# Mutating a minibinder against a histidine phosphatase family protein

The target is a histidine phosphatase family protein from Acidimicrobiia.

Target sequence: MILVRRAIYSKVPRPKKKTSKISQCSPDRQQRLLSHFAALNLLRSSKVELILVRHARPEHIETSDGSPADPPLAEIGRQQAAAVARWLSEEKIDYLYSSPMRRARQTAMPLEELCGLVANVREEISEFDRDSSAYVPMEVLKEINRPAWERFASGKMSESFHSLTVWFSGVVTALEEIVEQHGGQRVAVVCHGGVINAYLAHCLNFDSDAFMKFDVDYSSVTRVLASSRGHRSVRTVNETTHFRGSPHLSIRD

Starting binder: SRSDRVQELLKQIAELMVGFGGEEFDRVSRLIAEALANSRDFEELEEAFKRILALAQEIARRQ

Co-folded model of the target and the binder:
């Protein structure tokens, strides 16, 4: 039910005759075979809507042994995840992806439940700090270490700048692979502020070493339309209308 | 790309079907339509078309 609706054959234009091997069939068989190719071409040429969801607010943690920090959602984050899931459940979401990080997986869980989907986990859409022993929510980082917050917000990371370029490339490649697989579909991707900014920078064709240009709130929705011809249209950035009835859930840095 | 592979698989299936009898043609044509209608993504569609190609090859070999 996700990739192709049964009505797709009713929308297929009448194929023109060709000088192919198929022309050796009766006219009825030629039309049936050509209709299969036309249906496939319609799927391949149909636009994809990427619905990029930033994970909800996680706990602030730091490991004492230097192991990577991978916090769960904070209580307010669970409420944010429920709100975005209810909001998006009113749409026909065909497929769901998630970062493997705990905060993304837990944000995806209410979406899986309400949409009747199972998230496909993609390592490549993990945040650039996945191996860090500390995770500090951005609003906390701003209060306790403003110079670090300013470096992060600008997209300039001193010692990790080269590995940031490799990470950026991996993010773009993964999201473009998703686009290639989902012609004609609406695809939700639960990921991170850095990942969303990296993809928007790609779509807008600006410098990968200073890509953090967009504010995207916890559990915000950002939408990109992707055509088979390579066009990328940013429809919206940072939708938070699902918080209007619960403004305490709208956390801004 | 995966969608290019799916197109190539469909081409191979269709070329074999040119030589089918009526019942085999109808059977494989229905399987193609079902795969196009029901697959969740091009990965599933590729796997479905690989199975349909194997069936079409077996039909062609028996004729």
């Amino acid at each position: 039910m996700i990739l192709v609706r049964r009505a797709i054959y009713s929308k297929v234009p009448r194929p023109k005759k060709k000088t192919s091997k198929i022309s050796q069939c009766s006219p009825d068989r030629q039309q049936r075979l050509l209709s299969h190719f036309a249906a496939l071409n319609l799927l391949r040429s149909s636009k994809v809507e990427l619905i990029l969801v930033r994970h909800a607010r996680p706990e602030h943690i730091e490991t004492s042994d230097g192991s990577p920090a991978d916090p769960p959602l904070a209580e307010i984050g669970r409420q944010q995840a429920a709100a975005v899931a209810r909001w998006l459940s009113e749409e026909k979401i065909d497929y769901l992806y998630s970062s493997p990080m705990r905060r993304a997986r837990q944000t995806a869980m209410p979406l899986e439940e309400l949409c009747g989907l199972v998230a496909n986990v993609r390592e490549e859409i993990s945040e650039f700090d996945r191996d860090s022993s500390a995770y500090v929510p951005m609003e906390v980082l701003k209060e306790i270490n403003r110079p670090a917050w300013e470096r992060f917000a600008s997209g300039k990371m001193s010692e990790s700048f080269h590995s940031l370029t490799v990470w950026f490339s991996g993010v773009v490649t993964a999201l473009e692979e998703i686009v290639e697989q989902h012609g004609g579909q609406r695809v939700a991707v639960v990921c991170h502020g850095g990942v969303i900014n990296a993809y928007l920078a790609h779509c807008l064709n600006f410098d990968s070493d200073a890509f953090m240009k967009f504010d995207v709130d916890y559990s915000s929705v950002t939408r990109v339309l992707a055509s088979s011809r390579g066009h990328r249209s940013v429809r919206t950035v940072n939708e938070t209308t699902h918080f209007r009835g619960s403004p305490h859930l709208s956390i801004r840095d | 790309s995966r969608s290019d592979r799916v197109q190539e698989l469909l081409k191979q299936i269709a070329e074999l079907m040119v030589g089918f009898g009526g019942e085999e043609f109808d059977r494989v044509s229905r399987l193609i339509a079902e795969a196009l209608a029901n697959s969740r993504d091009f990965e599933e569609l590729e796997e479905a078309f690989k199975r349909i190609l194997a069936l079409a090859q077996e039909i062609a070999r028996r004729q």

Every structure and binding outcome here is a computed prediction, with no laboratory measurement behind it.

## Ser39Ala

Predicted engagement of the target is unchanged by Ser39Ala. The binder's loop serine has no lasting partner, while alanine makes a backbone hydrogen bond to target Arg5, without evident benefit. The starting design remains the reference, the best design so far and the base for the next mutant.

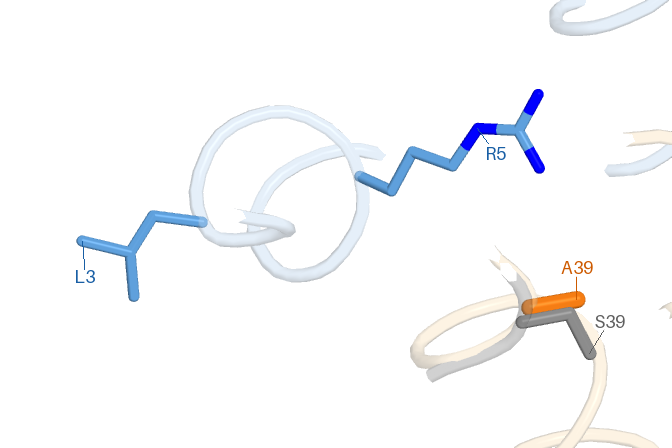
Ser39Ala near target Leu3 and Arg5, with the old side chain gray, the new one orange and target residues blue. In every panel, a dashed line is a polar contact in that particular model; a bond that most other predictions lack is treated as absent in the text.

## Val6Ile

Once Val6Ile is adopted, the binder is predicted to bind more tightly, and this mutant becomes the reference. Both side chains reach from the binder's first helix to target Leu40. Isoleucine is one carbon larger and may fill that hydrophobic contact better. Binder Glu43 also gains a backbone hydrogen bond to target Gln181.

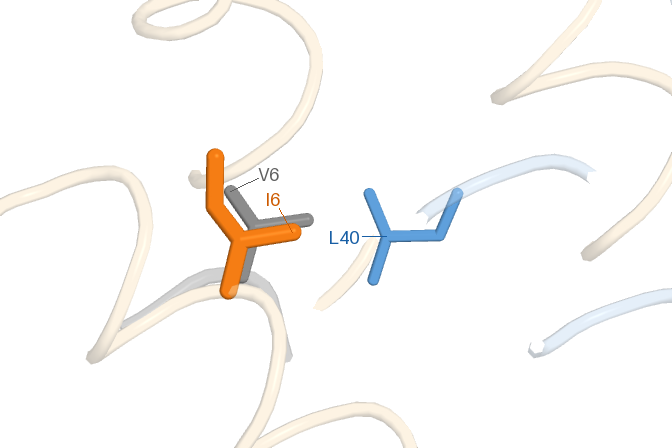
Val6Ile beside target Leu40.

## Val18Met

The binder bearing Val18Met is expected to stick about as well as the reference. At the end of the first helix, valine rests against target Lys21 and Cys25, and the longer methionine also reaches Ile22. The cost of ordering a flexible side chain may cancel that gain. Valine stays.

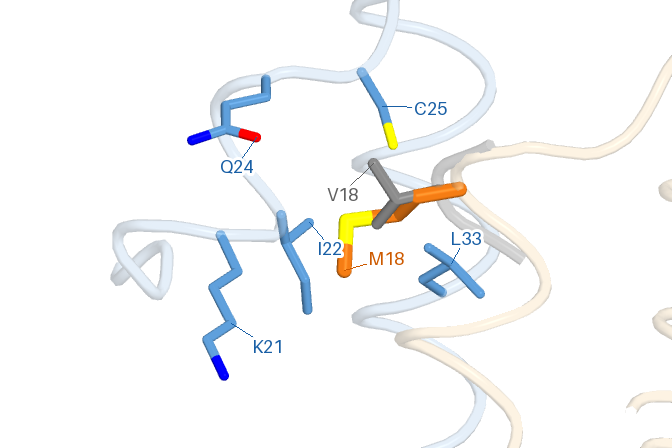
Val18Met with target Lys21, Ile22 and Cys25.

## Ile32Val

Modelled engagement holds steady with Ile32Val. This second-helix position leans on target His36 with either side chain, so isoleucine's extra carbon seems dispensable here. With nothing gained overall, the reference keeps Ile32.

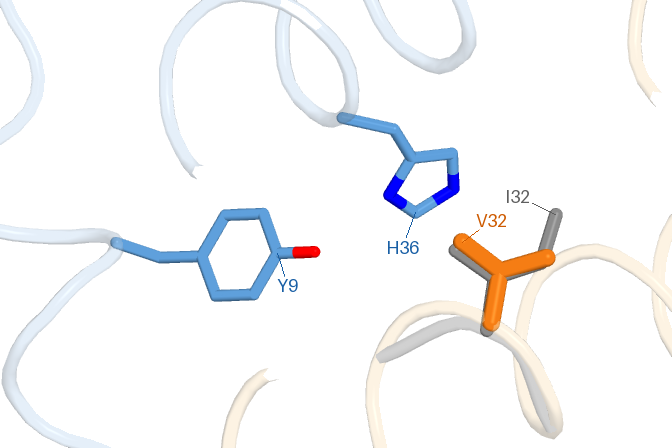
Ile32Val near target Tyr9 and His36.

## Gly21Arg

With Gly21Arg in place, the binder is predicted to bind as before. The loop glycine only grazes target Arg29, and arginine finds no stable partner at all. It probably points into solvent, away from the target's like charge. The mutation is not kept.

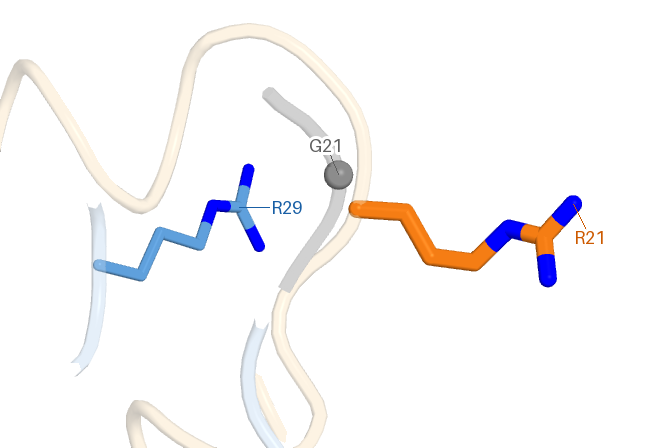
Gly21Arg near target Arg29.

## Ser3Asp and Gln7Thr

The binder bearing Ser3Asp and Gln7Thr is predicted to stick worse than the reference, so both are dropped. In the first helix, Asp3 trades one of serine's hydrogen bonds to target Arg44 for a salt bridge, while binder Asp4 loses its own bridge to that arginine. Thr7 still hydrogen-bonds to Arg44 but lacks glutamine's contact with target Leu40. Binder Arg2 also lets go of target Gln181.

New contacts with target Leu3 apparently do not compensate. The aspartates may compete, or threonine may be too short, but neither mutation is tested alone.

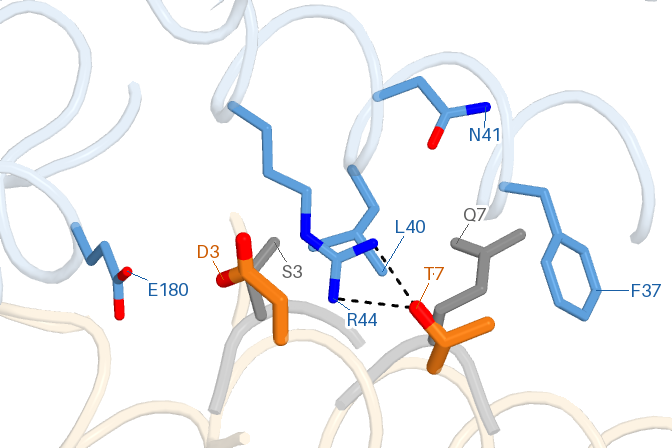
Ser3Asp and Gln7Thr with target Phe37, Leu40, Asn41 and Arg44.

## Ser29Asp

Computed engagement stays about the same with Ser29Asp. On the second helix, aspartate keeps a hydrogen bond to target His36, loses serine's backbone bond to it and adds a salt bridge to target Arg32. Binder Asp26 already pairs with that arginine, which may limit the value of another acid. Serine stays.

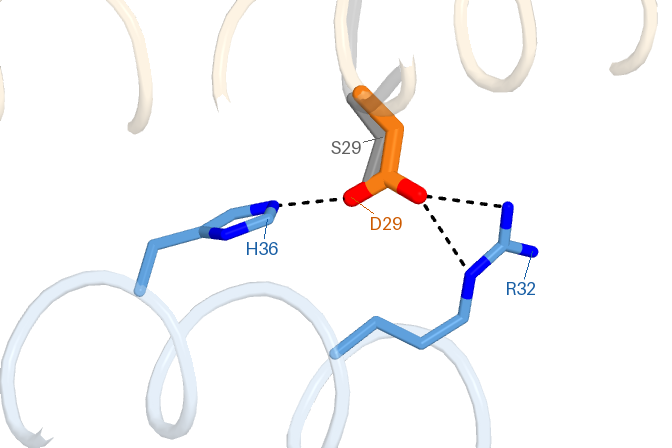
Ser29Asp with target Arg32 and His36.

## Arg2His

After Arg2His, the binder is expected to hold the target as before. At the start of the first helix, both residues lie against target Gln181 and hydrogen-bond to it, suggesting that arginine's length and charge are not essential. The reference is unchanged.

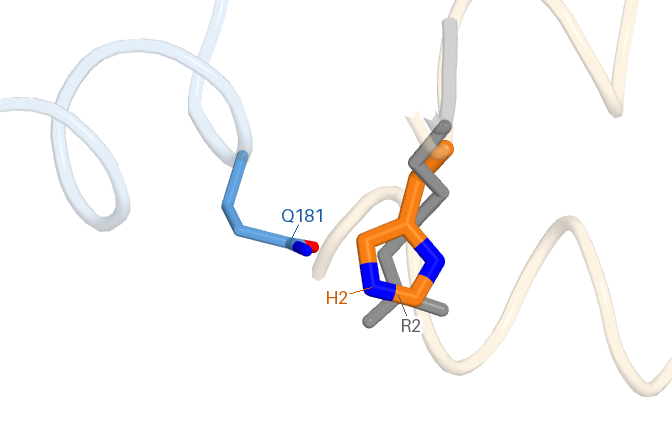
Arg2His beside target Gln181.

## Leu45Ala

The binder carrying Leu45Ala is predicted to stick less well than the reference and is set aside. This third-helix leucine only brushes target Leu40, and alanine makes no persistent contact, so direct interactions explain little.

Elsewhere, binder Leu10 loses contact with target Leu40, Ser3 loses its backbone hydrogen bond to target Arg44, and Asp41 loses its hydrogen bond to target Tyr95. Leu45 may brace the binder's core and so position other residues.

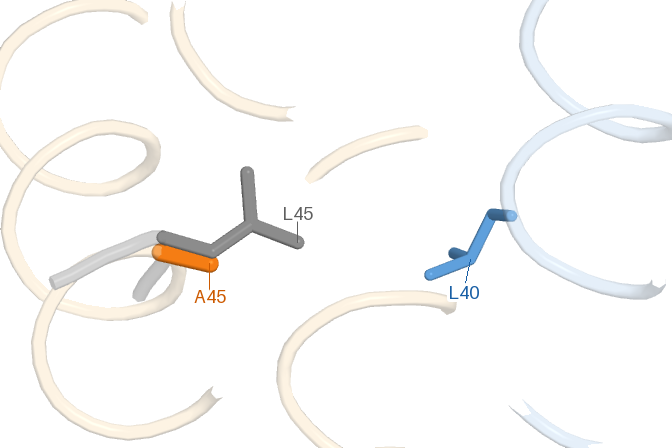
Leu45Ala near target Leu40.

## Asp4Gln and Phe25Glu

Predicted engagement wanes with Asp4Gln and Phe25Glu, and neither is kept. In the first helix, neutral Gln4 gives up the salt bridge to target Arg44. In the second, Phe25 lies across target Arg29, Arg32 and Leu33, whereas glutamate touches Arg29 and forms a salt bridge with Arg32 but leaves Leu33.

An aromatic ring can cover leucine and the nonpolar stems of arginines in a way glutamate cannot. That loss, the missing Arg44 bridge or both could be responsible.

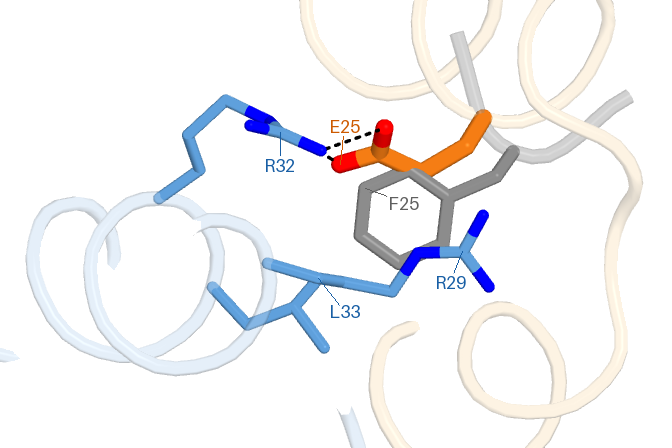
Phe25Glu with target Arg29, Arg32 and Leu33.

## Leu36Ala

Once Leu36Ala is introduced, the modelled binder holds the target more loosely. Leucine extends from the second helix to nestle among target Tyr9, His36 and Leu40, while alanine merely skims Tyr9 and Leu43. A methyl group probably leaves this largely nonpolar pocket underfilled. The reference keeps leucine.

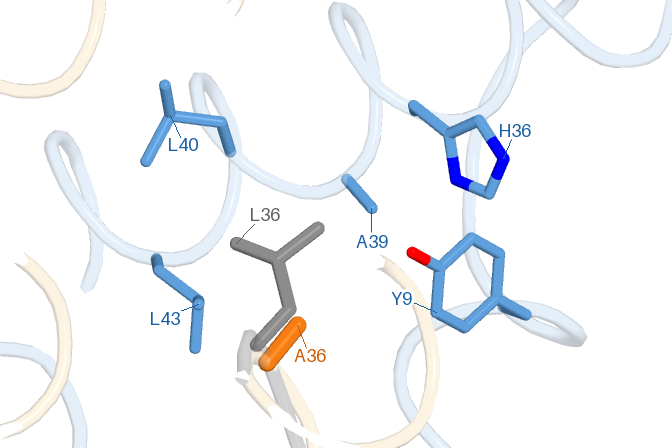
Leu36Ala among target Tyr9, His36, Leu40 and Leu43.

## Ala33Arg

The binder bearing Ala33Arg is predicted to stick better than the reference and replaces it. Both residues meet target Tyr9 from the second helix, but arginine may cover more of the ring or add a cation–π interaction. Meanwhile, binder Ser39 gains a backbone hydrogen bond to target Arg5, and binder Ser29 loses its backbone bond to target His36.

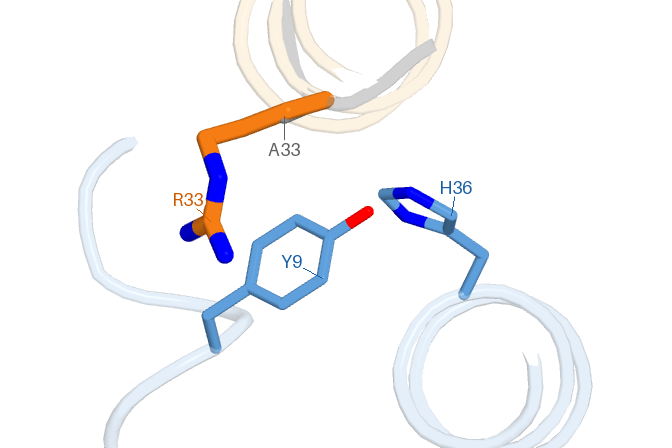
Ala33Arg with target Tyr9 and His36.

## Leu36Asp

Computed engagement falls sharply with Leu36Asp, which is discarded. In the reference, this leucine sits against target Tyr9 and Leu40. The mutant cannot be placed reliably on the target, so its contacts are unknown. Like alanine, aspartate removes hydrophobic bulk, and the added cost of burying a charge could explain the larger drop.

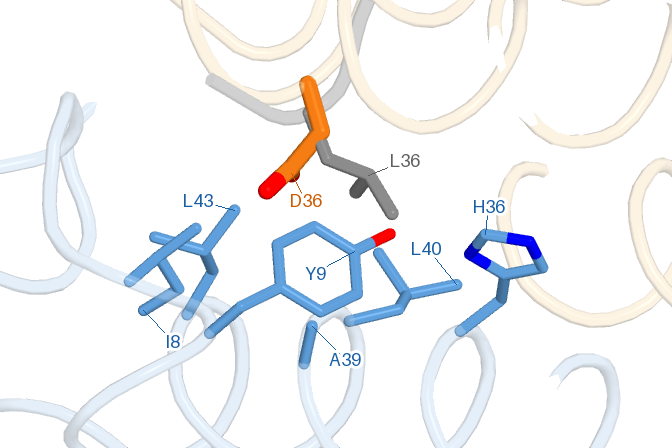
Leu36Asp laid onto the earlier design's pose, among target Tyr9, His36, Leu40 and Leu43.

## Ala37Glu and Ser39Ala

Once Ala37Glu and Ser39Ala are adopted, predicted binding tightens, and both enter the reference. Late in the second helix, Ala37 is only just within reach of target Arg5, Arg6 and Ile8. Glutamate settles against target Arg6 and Tyr9, and its charge may suit the nearby arginines, though no salt bridge appears. Binder position 39 keeps its backbone hydrogen bond to target Arg5.

Ser39Ala alone makes no clear difference in the starting design, which hints at a role for glutamate. The background has changed since then, however, so the gain belongs to the pair.

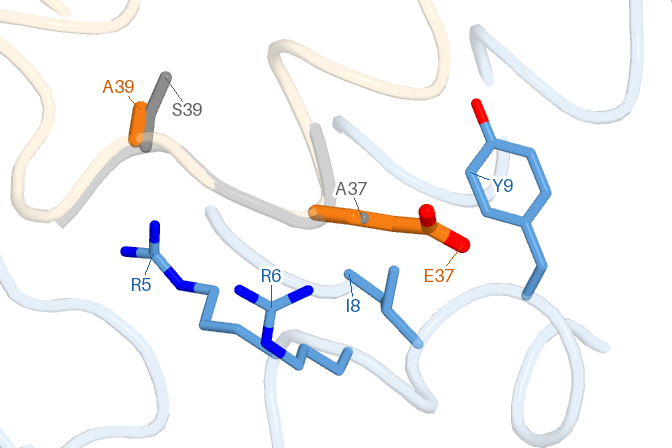
Ala37Glu and Ser39Ala with target Arg5, Arg6, Ile8 and Tyr9.

## Phe25Ile and Phe42Leu

The binder bearing Phe25Ile and Phe42Leu is predicted to stick far worse than the reference and is rejected. Binder Phe25 normally covers target Arg29, Arg32 and Leu33. Phe42, on the third helix, presses against target Leu43, Arg44 and Gln181, and its backbone hydrogen-bonds to that of Gln181.

No trustworthy bound arrangement emerges for the mutant. Both replacements are hydrophobic, so ring size or shape probably matters at one or both positions.

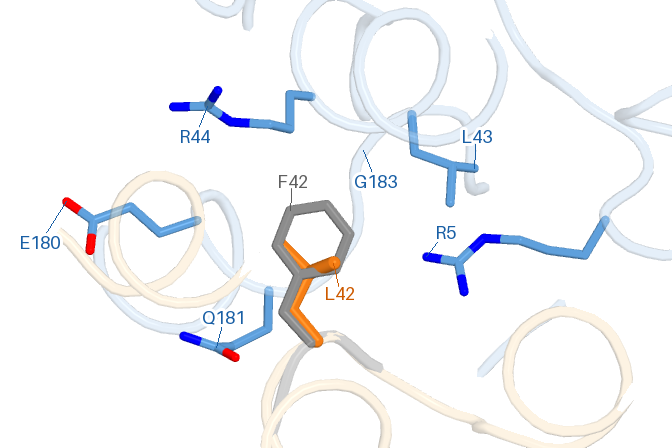
Phe42Leu laid onto the earlier design's pose, near target Leu43, Arg44 and Gln181.

## The final design

The best design combines Val6Ile, Ala33Arg, Ala37Glu and Ser39Ala, and is predicted to bind far better than the start.

Final sequence: SRSDRIQELLKQIAELMVGFGGEEFDRVSRLIREALENARDFEELEEAFKRILALAQEIARRQ

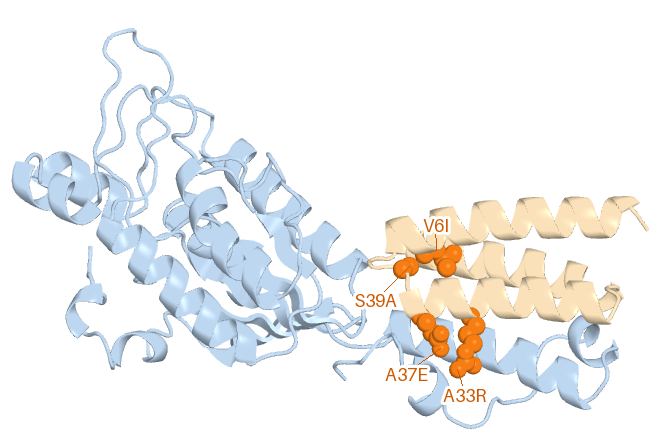
The final complex, with the target pale blue, the binder pale orange and side chains that differ from the start as orange spheres.

## What this target wants

The predictions favor hydrophobic coverage of the target helix bearing Leu33, His36, Phe37 and Leu40. Binder Ile6, Leu10, Ala14, Met17 and Leu36 supply much of it, with Phe25 and Phe42 at either end. The clearest preferences are leucine over alanine or aspartate at position 36, and isoleucine over valine at 6. Leu45 is worth keeping, probably as internal support.

Around this center, the predictions favor arginine at binder position 33 against target Tyr9, and glutamate at 37 beside target Arg6, together with alanine at 39. They also favor retaining the polar Ser3, Asp4 and Gln7 around target Arg44, although that evidence comes only from double mutants.

Avoid shrinking binder Leu36 or Leu45 to alanine, putting an acid at 36, or replacing Phe25 and Phe42 together with smaller side chains. An extra contact is not enough in itself: Met18 and Asp29 each add one to the binder without improving predicted binding.